The target was a MarR family winged helix-turn-helix transcriptional regulator from Actinomycetes, with this sequence: MTVSSREPLIDLIESALHITRGLETRKFDDPRIVELTPVERLVIQYLERTPGASLHDVAAEVNLQVSNASAAIKRLVDVGLVERERDPEDGRRMILSLTRRAAENLGRVHEEWLRVVDGAGLEDVDVEVALRVLRSLDGWIAANRRATQPT

The starting binder was a 74-residue minibinder: SREEIKREFRRRFNALERRFQALQQRLQALRAQFAAAGGNDPAIQAQIDAVKDQIQDVFDQEDELYKQYKAAIQ

In silico complex, binder last:
Amino acid sequence: MTVSSREPLIDLIESALHITRGLETRKFDDPRIVELTPVERLVIQYLERTPGASLHDVAAEVNLQVSNASAAIKRLVDVGLVERERDPEDGRRMILSLTRRAAENLGRVHEEWLRVVDGAGLEDVDVEVALRVLRSLDGWIAANRRATQPT
Amino acid sequence: SREEIKREFRRRFNALERRFQALQQRLQALRAQFAAAGGNDPAIQAQIDAVKDQIQDVFDQEDELYKQYKAAIQ
């Protein structure tokens, strides 16, 4: 395999993509894990931060058409990871939250990820630096997706 | 073989998951009926409670099946 790069930032981005693919193509050892699509994971992450969000809030946050967000939420309700309730302040609205099963499922997934990477010999200080870099890139990319191009 | 054992257990986990999803769909339907009836019908509430008990039983069976799975693939 040939690594082609003119700068370390491109190598970092390509490495992050390869890591994601390597983890997503790996079958989980724990048969209790409910496997999620990338979109379903984004919905779960958003609801973790924002319990009680509406379908519209989810669709806007994950940049999906309402129908695609609705389909993801329906599957998440069917597998018991998301709970749908009427908004107590507006009975016409439905609000969304994570279930206990979602927390257990995420914990099992995280345990498997840690096992996969355990032999990598990483130092905590290096992980902390990498995390700051990845969060900065993620935040910048998300902000640019929402903004129209200035000019 | 080990792979045949894993396949057999996977089928049993899938069966439990299908039963869970059927119960989950019934729970959602009962909650809609409960709300439509004014949110205080004791007969509908009793059915909701029974379905919740059946869901917990599925989770308990899943935990037991997992213990058997781990022992079988040692």

The site spanned the target's loop from Lys27 to Val34, a helix bearing Val77, Asp78 and Val79, the following Gly80 and strand, and Arg101 on another helix. The binder's first helix ran across this surface, with Arg10 and Phe13 at the loop, Phe20 in the middle, and Gln24, Gln28 and Arg31 farther along. Its second helix brought Glu62, Tyr66 and Tyr69 to the loop and Phe59 to the target's Arg101.

All structures and outcomes here were computed, and none was measured in an assay. Each variant was compared with its parent, the best design up to that point.

## Variant 1: Tyr66 to Phe

If Tyr66, on the binder's second helix, was changed to Phe, the binder was predicted to hold the target less strongly. Tyrosine had rested on the target's Asp30, Pro31 and Arg32, whereas phenylalanine lost touch with the proline. The binder's Tyr69 also left that proline, although its Phe9 arrived there. The hydroxyl may have helped seat the ring against this polar loop, but no hydrogen bond from it was seen. The starting design remained the parent.

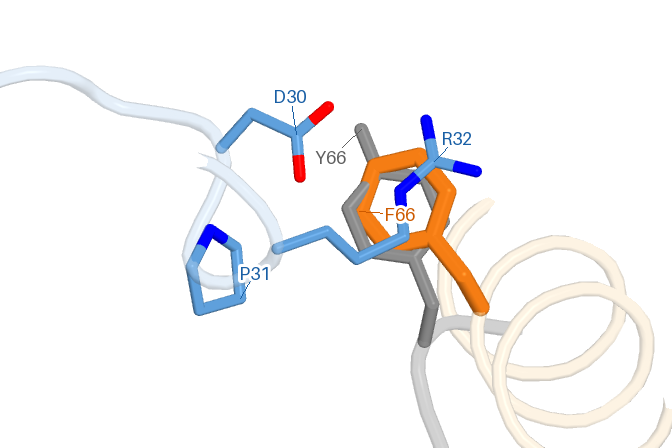
Tyr66 to Phe beside the target's Asp30, Pro31 and Arg32, with the old side chain gray, the new one orange and target residues blue. The close-ups each come from a single predicted structure, whose polar contacts are dashed; the text counts only contacts that most of the models share.

## Variant 2: Phe20 to Trp

The model suggested that changing Phe20 to Trp severely hindered recognition of the target. From the middle of the first helix, phenylalanine had lain against the target's Val79, Gly80 and Arg101. With tryptophan, no reliable complex emerged. A glycine lets a ring come close to the backbone, and the larger indole may not have fitted that space. The edit was dropped.

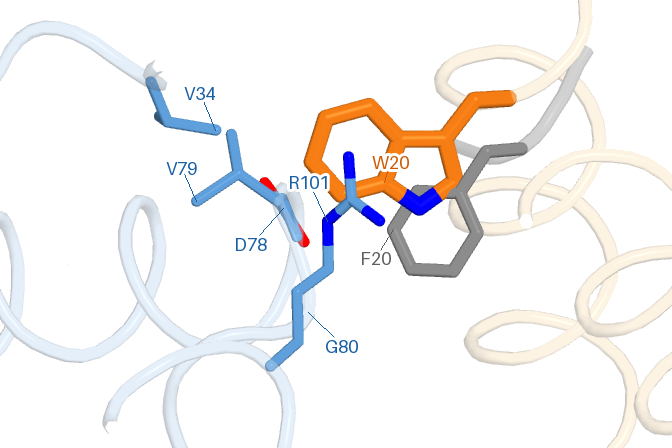
Phe20 to Trp, shown with the target's Val34, Asp78, Val79, Gly80 and Arg101.

## Variant 3: Glu17 to Arg and Ala35 to Trp

Changing Glu17 to Arg and Ala35 to Trp, both on the first helix, seemed to enhance predicted affinity. Glutamate had formed a salt bridge with the target's Arg101; arginine instead hydrogen-bonded to the backbone of the target's Pro31 and Ile33. Its long side chain and several donors suit the exposed carbonyls of a loop.

Alanine had made no lasting contact, but tryptophan reached the target's Arg86, offering a broad ring of the kind that arginine often lies against. Either edit, or both, could have supplied the gain. Both were carried into the new parent.

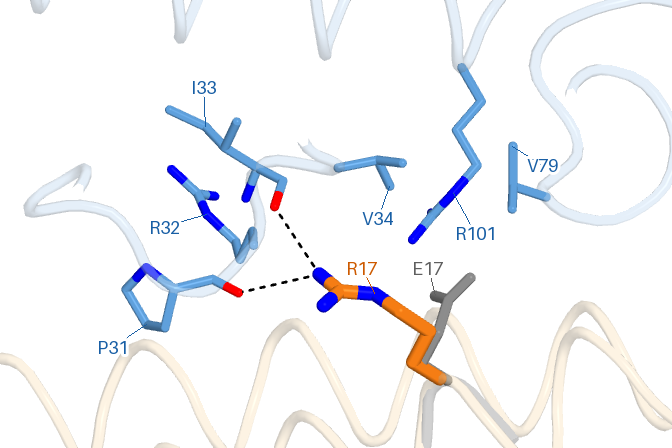
Glu17 to Arg, shown with the target's Pro31, Arg32, Ile33, Val34, Val79 and Arg101.

## Variant 4: Gln21 to Glu and Glu62 to Met

Incorporating Gln21 to Glu and Glu62 to Met was predicted to reduce affinity sharply. In the parent, Gln21 had touched the target's Val79, while Glu62 had lain along the target's Arg32 and paired with its Arg101. The variant could not be placed with confidence. Adding a charge beside a valine and removing one from between arginines were both plausible costs, but they could not be separated. Neither edit was kept.

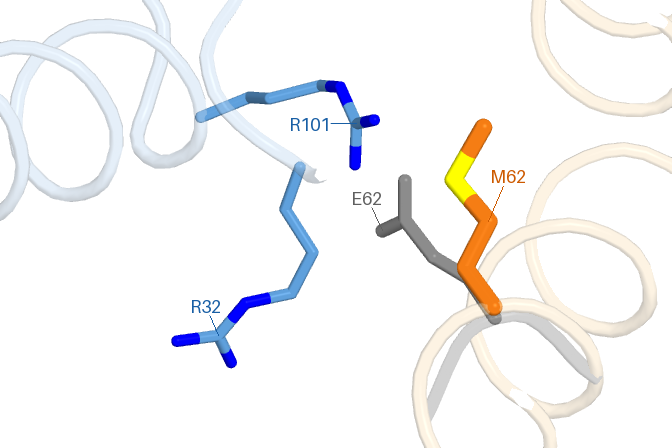
Glu62 to Met near the target's Arg32 and Arg101, with the variant laid onto the parent's pose.

## Variant 5: Phe59 to Leu

With Phe59 on the second helix changed to Leu, the binder was expected to bind more strongly. Phenylalanine had pressed against the target's Arg101, which leucine only grazed. The binder's Phe20 regained a contact with that arginine that it had lost in variant 3, while its Phe13 lost contact with the target's Arg32. The smaller side chain perhaps gave Arg101 room to settle against Phe20. This variant became the parent.

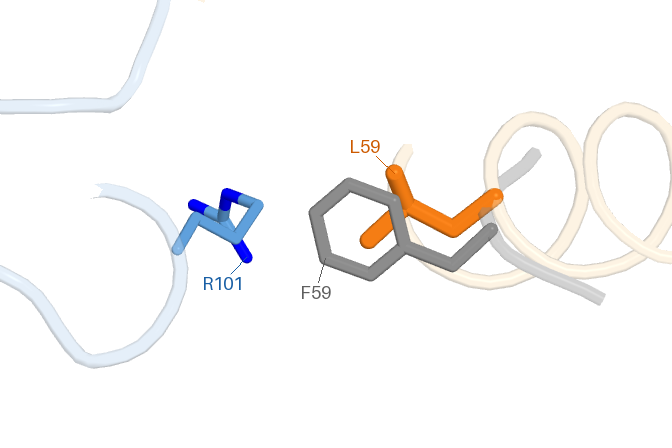
Phe59 to Leu beside the target's Arg101.

## Variant 6: Phe20 to Ala

The model indicated that Phe20 to Ala hindered recognition. Alanine kept none of the ring's packing on the target's Val79, Gly80 and Arg101. Nearby, the binder's Gln24 and Gln25 lost their hydrogen bonds to the target's Val77 backbone and Asp78, respectively. Together with the tryptophan result, this suggested a site that needed filling but had limited room. Phe20 stayed.

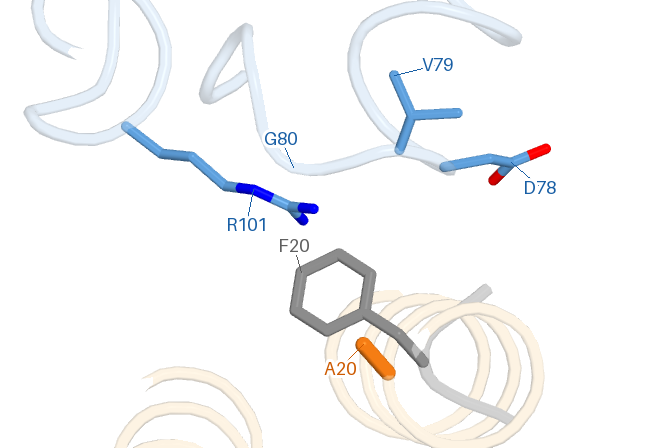
Phe20 to Ala, shown with the target's Asp78, Val79, Gly80 and Arg101.

## Variant 7: Gln25 to Lys and Glu62 to Ser

Gln25 to Lys, combined with Glu62 to Ser, appeared to diminish predicted affinity greatly. On the first helix, glutamine had both packed against and hydrogen-bonded to the target's Asp78. Lysine made no steady contact, despite carrying the opposite charge to that aspartate. Serine scarcely reached the target's Arg32, where glutamate had lain.

The binder's Asp63 gained salt bridges with the target's Arg32 and Arg108, but Arg17 and Tyr69 of the binder each lost a hydrogen bond to the loop. The loss could not be assigned to one edit, and both were discarded.

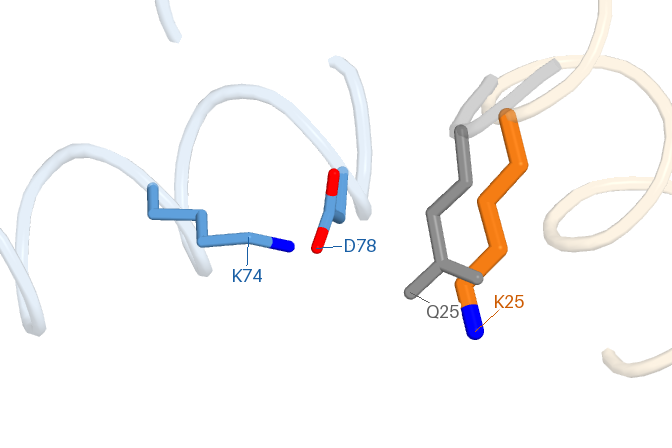
Gln25 to Lys, shown with the target's Lys74 and Asp78.

## Variant 8: Phe13 to Met

Introducing Phe13 to Met was computed to reduce affinity drastically. This first-helix ring had packed on the target's Pro31, and without it the model found no convincing binding arrangement. Aromatic faces stack well on proline, and flexible methionine, though also hydrophobic, probably could not give the same flat support. The parent was unchanged.

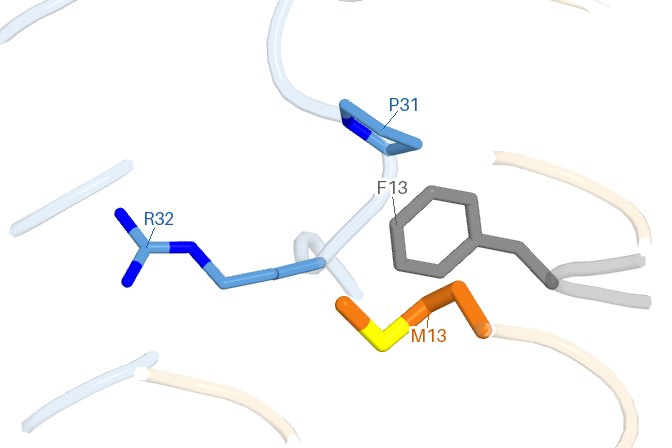
Phe13 to Met beside the target's Pro31 and Arg32.

## Variant 9: Gln25 to His and Tyr69 to Met

If Gln25 was changed to His and Tyr69 to Met, the binder was predicted to bind less strongly. Histidine only brushed the target's Asp78 and lost glutamine's hydrogen bond. Near the end of the second helix, methionine preserved tyrosine's packing on the target's Pro31 but could not replace its hydrogen bond to the target's Asp29 backbone. Either missing bond might have mattered, and neither edit was retained.

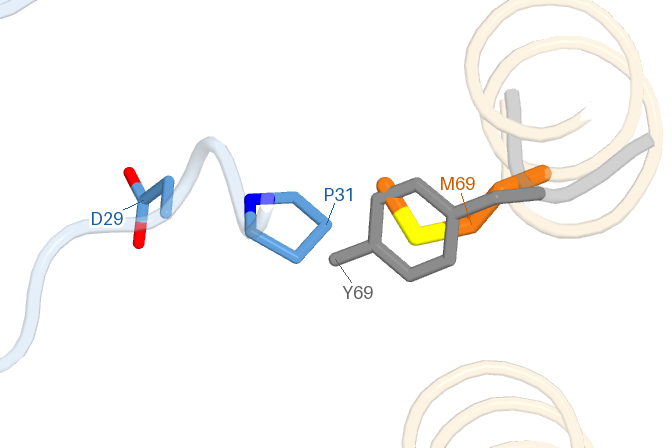
Tyr69 to Met beside the target's Asp29 and Pro31.

## Variant 10: Arg10 to Ile and Glu62 to Trp

The model suggested that Arg10 to Ile with Glu62 to Trp badly impaired recognition. Early in the first helix, Arg10 had packed on the target's Pro31 and hydrogen-bonded to its Phe28 backbone, though it sat near the like charge of the target's Lys27. Glu62 had rested on the target's Arg32.

No dependable pose remained for the variant. Isoleucine lacks arginine's reach and donors, and tryptophan replaced an acid with a bulky ring, so either could have been responsible. Both were set aside.

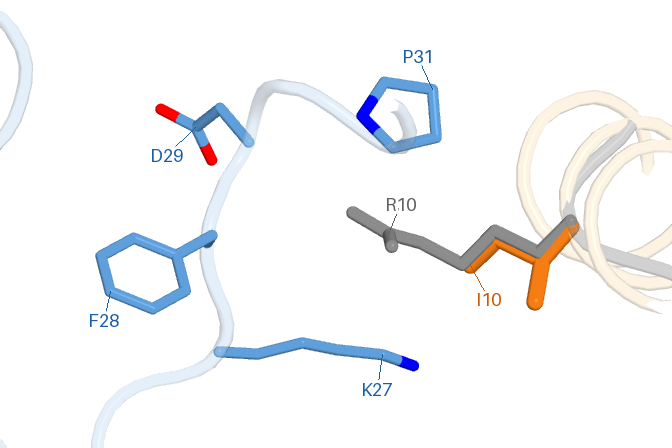
Arg10 to Ile near the target's Lys27, Phe28, Asp29 and Pro31, with the variant laid onto the parent's pose.

## Variant 11: Gln28 to Arg and Tyr66 to Gln

Gln28 to Arg together with Tyr66 to Gln seemed to lower predicted affinity steeply. Gln28, on the first helix, had touched the target's Val77, and Tyr66 had covered the target's Asp30, Pro31 and Arg32. The variant's position on the target was too uncertain to reveal new contacts. Losing the ring was a plausible cause, but the pair did not isolate it, and the parent stood.

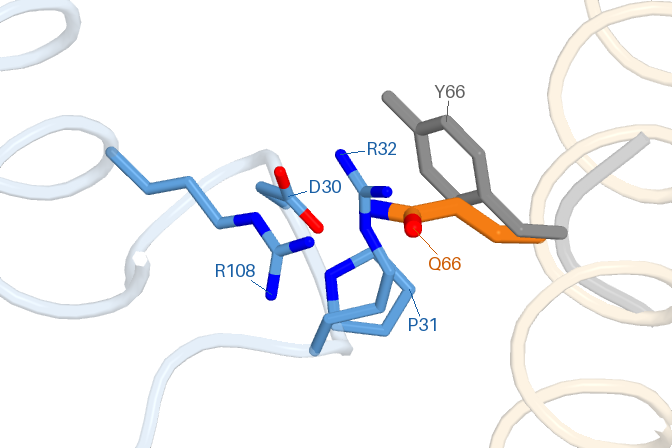
Tyr66 to Gln near the target's Asp30, Pro31, Arg32 and Arg108, with the variant laid onto the parent's pose.

## Variant 12: Tyr66 to Asp

Incorporating Tyr66 to Asp was expected to reduce affinity greatly. Aspartate formed salt bridges with the target's Arg32 and Arg108, but gave up tyrosine's packing along the loop. The binder's Glu62 also left the target's Arg32, and its Tyr69 lost the bond to the target's Asp29 backbone. Charge pairing apparently could not stand in for a broad ring fitted to the loop. The edit was rejected.

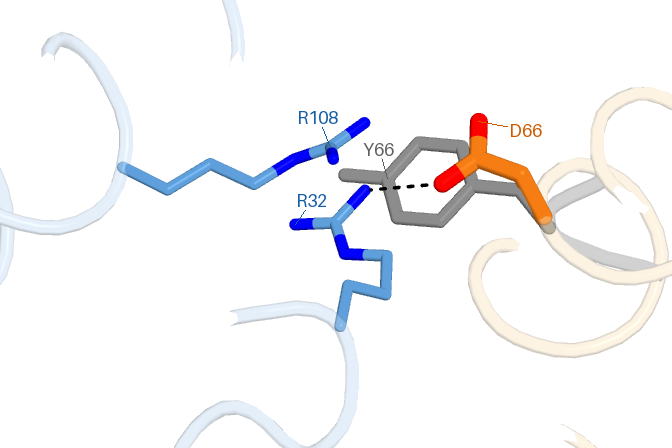
Tyr66 to Asp with the target's Arg32 and Arg108, the parent binder laid onto the new pose.

## Variant 13: Tyr69 to Val

With Tyr69 changed to Val, the binder was predicted to bind far less strongly. Valine lost both the packing on the target's Pro31 and the hydrogen bond to its Asp29 backbone, and the binder's Arg10 lost its own bond to the loop. Short and branched near the backbone, valine probably could not span the gap, and it also favors helices less. Tyr69 was retained.

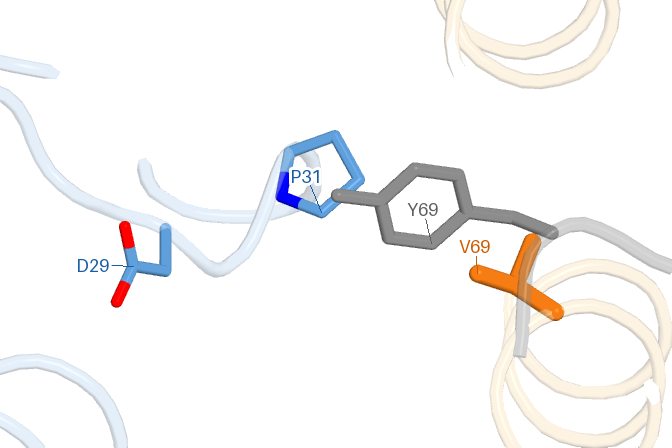
Tyr69 to Val, shown with the target's Asp29 and Pro31.

## Variant 14: Gln28 to Tyr

The model suggested that Gln28 to Tyr enhanced recognition. Tyrosine kept glutamine's contact with the target's Val77 and extended to Arg84 on the target's strand, packing against it and hydrogen-bonding to its backbone. A ring tipped with a hydroxyl seemed well suited to a spot where nonpolar surface adjoined an accessible strand backbone. The edit was carried into the new parent.

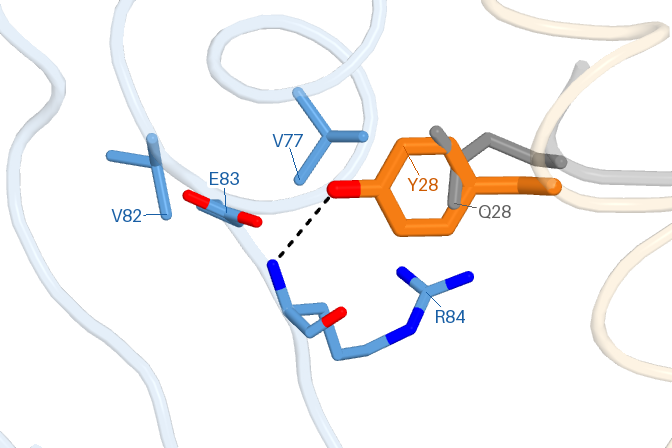
Gln28 to Tyr, shown with the target's Val77, Val82, Glu83 and Arg84.

## Variant 15: Tyr66 to Gln

Tyr66 to Gln, made alone, appeared to diminish predicted affinity severely. Once the ring over the target's Asp30, Pro31 and Arg32 was gone, no trustworthy complex was obtained. This edit could therefore have been enough to explain variant 11, although the parent differed and the effect of Arg28 in the binder remained unknown. The edit was dropped.

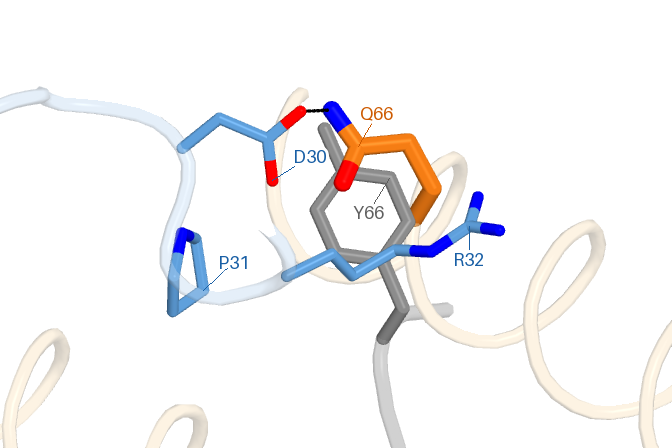
Tyr66 to Gln, shown with the target's Asp30, Pro31 and Arg32.

## Variant 16: Tyr69 to Gln

Introducing Tyr69 to Gln was predicted to reduce affinity. Glutamine barely met the target's Pro31 and, although polar, did not reproduce the hydrogen bond to the target's Asp29 backbone. Tyrosine's advantage probably lay in combining a packing face with a donor held at the necessary distance. The parent was kept.

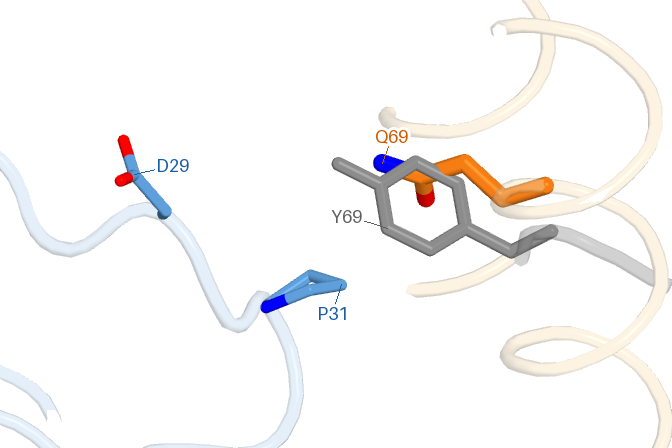
Tyr69 to Gln beside the target's Asp29 and Pro31.

## Variant 17: Gln21 to Ala

If Gln21 was changed to Ala, the binder was expected to bind about as strongly as before. Glutamine had touched the target's Val79, while alanine touched the neighboring Asp78. The binder's Arg10 gained a hydrogen bond to the target's Asp29 backbone, and its Glu62 lost contact with the target's Arg32. The glutamine side chain thus seemed dispensable, but with no clear gain the edit was not adopted.

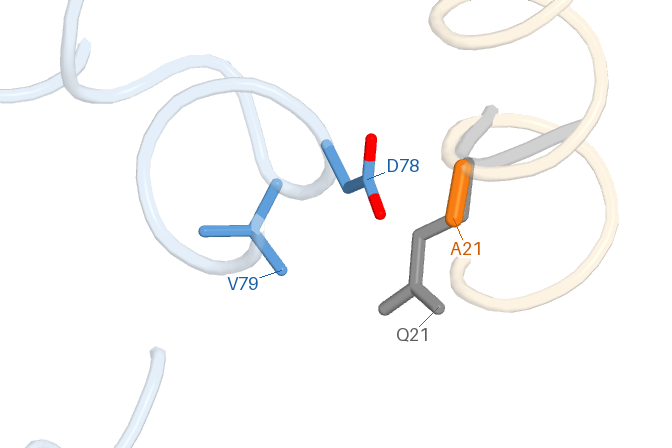
Gln21 to Ala beside the target's Asp78 and Val79.

## What the predictions favored

The best design was variant 14, which carried Glu17 to Arg, Gln28 to Tyr, Ala35 to Trp and Phe59 to Leu. Its interface was modelled with confidence, and it was predicted to bind far better than the starting design.

Its sequence was: SREEIKREFRRRFNALRRRFQALQQRLYALRAQFWAAGGNDPAIQAQIDAVKDQIQDVLDQEDELYKQYKAAIQ

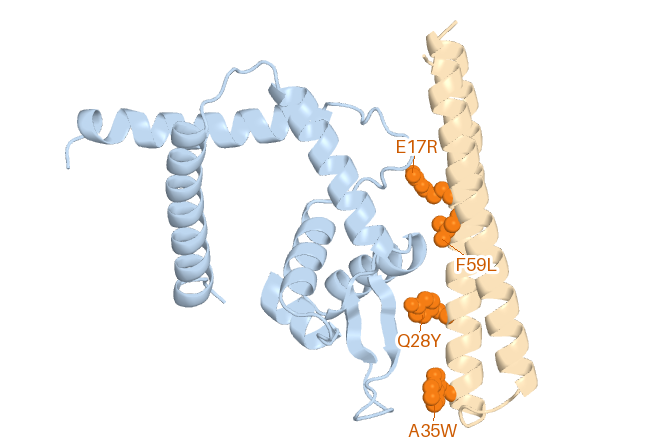
The whole final complex, with the target pale blue, the binder pale orange and the side chains that differ from the start as orange spheres.

The predictions favored aromatic rings around the target's Pro31: Phe at binder position 13 and Tyr at 66 and 69. Every replacement tried at these positions fared worse, even Phe at 66. The binder's Arg10 and Arg17 also met this loop, with Arg17 bonding to its backbone, though neither was tested alone.

Over the target's Val79, Gly80 and Arg101, the models preferred Phe at binder position 20 to either Ala or Trp, and Leu to Phe at 59. Toward the target's strand they favored Tyr at 28, while Trp at 35 reached the target's Arg86 and shared its credit with Arg17. Position 21 tolerated Ala. The binder's Gln25 and Glu62 looked worth keeping, with the caution that they were changed only in pairs.

Above all, the predictions argued against trading fitted rings and backbone hydrogen bonds for charge pairs. New salt bridges to the target's Arg32 and Arg108 appeared repeatedly in variants predicted to bind more weakly.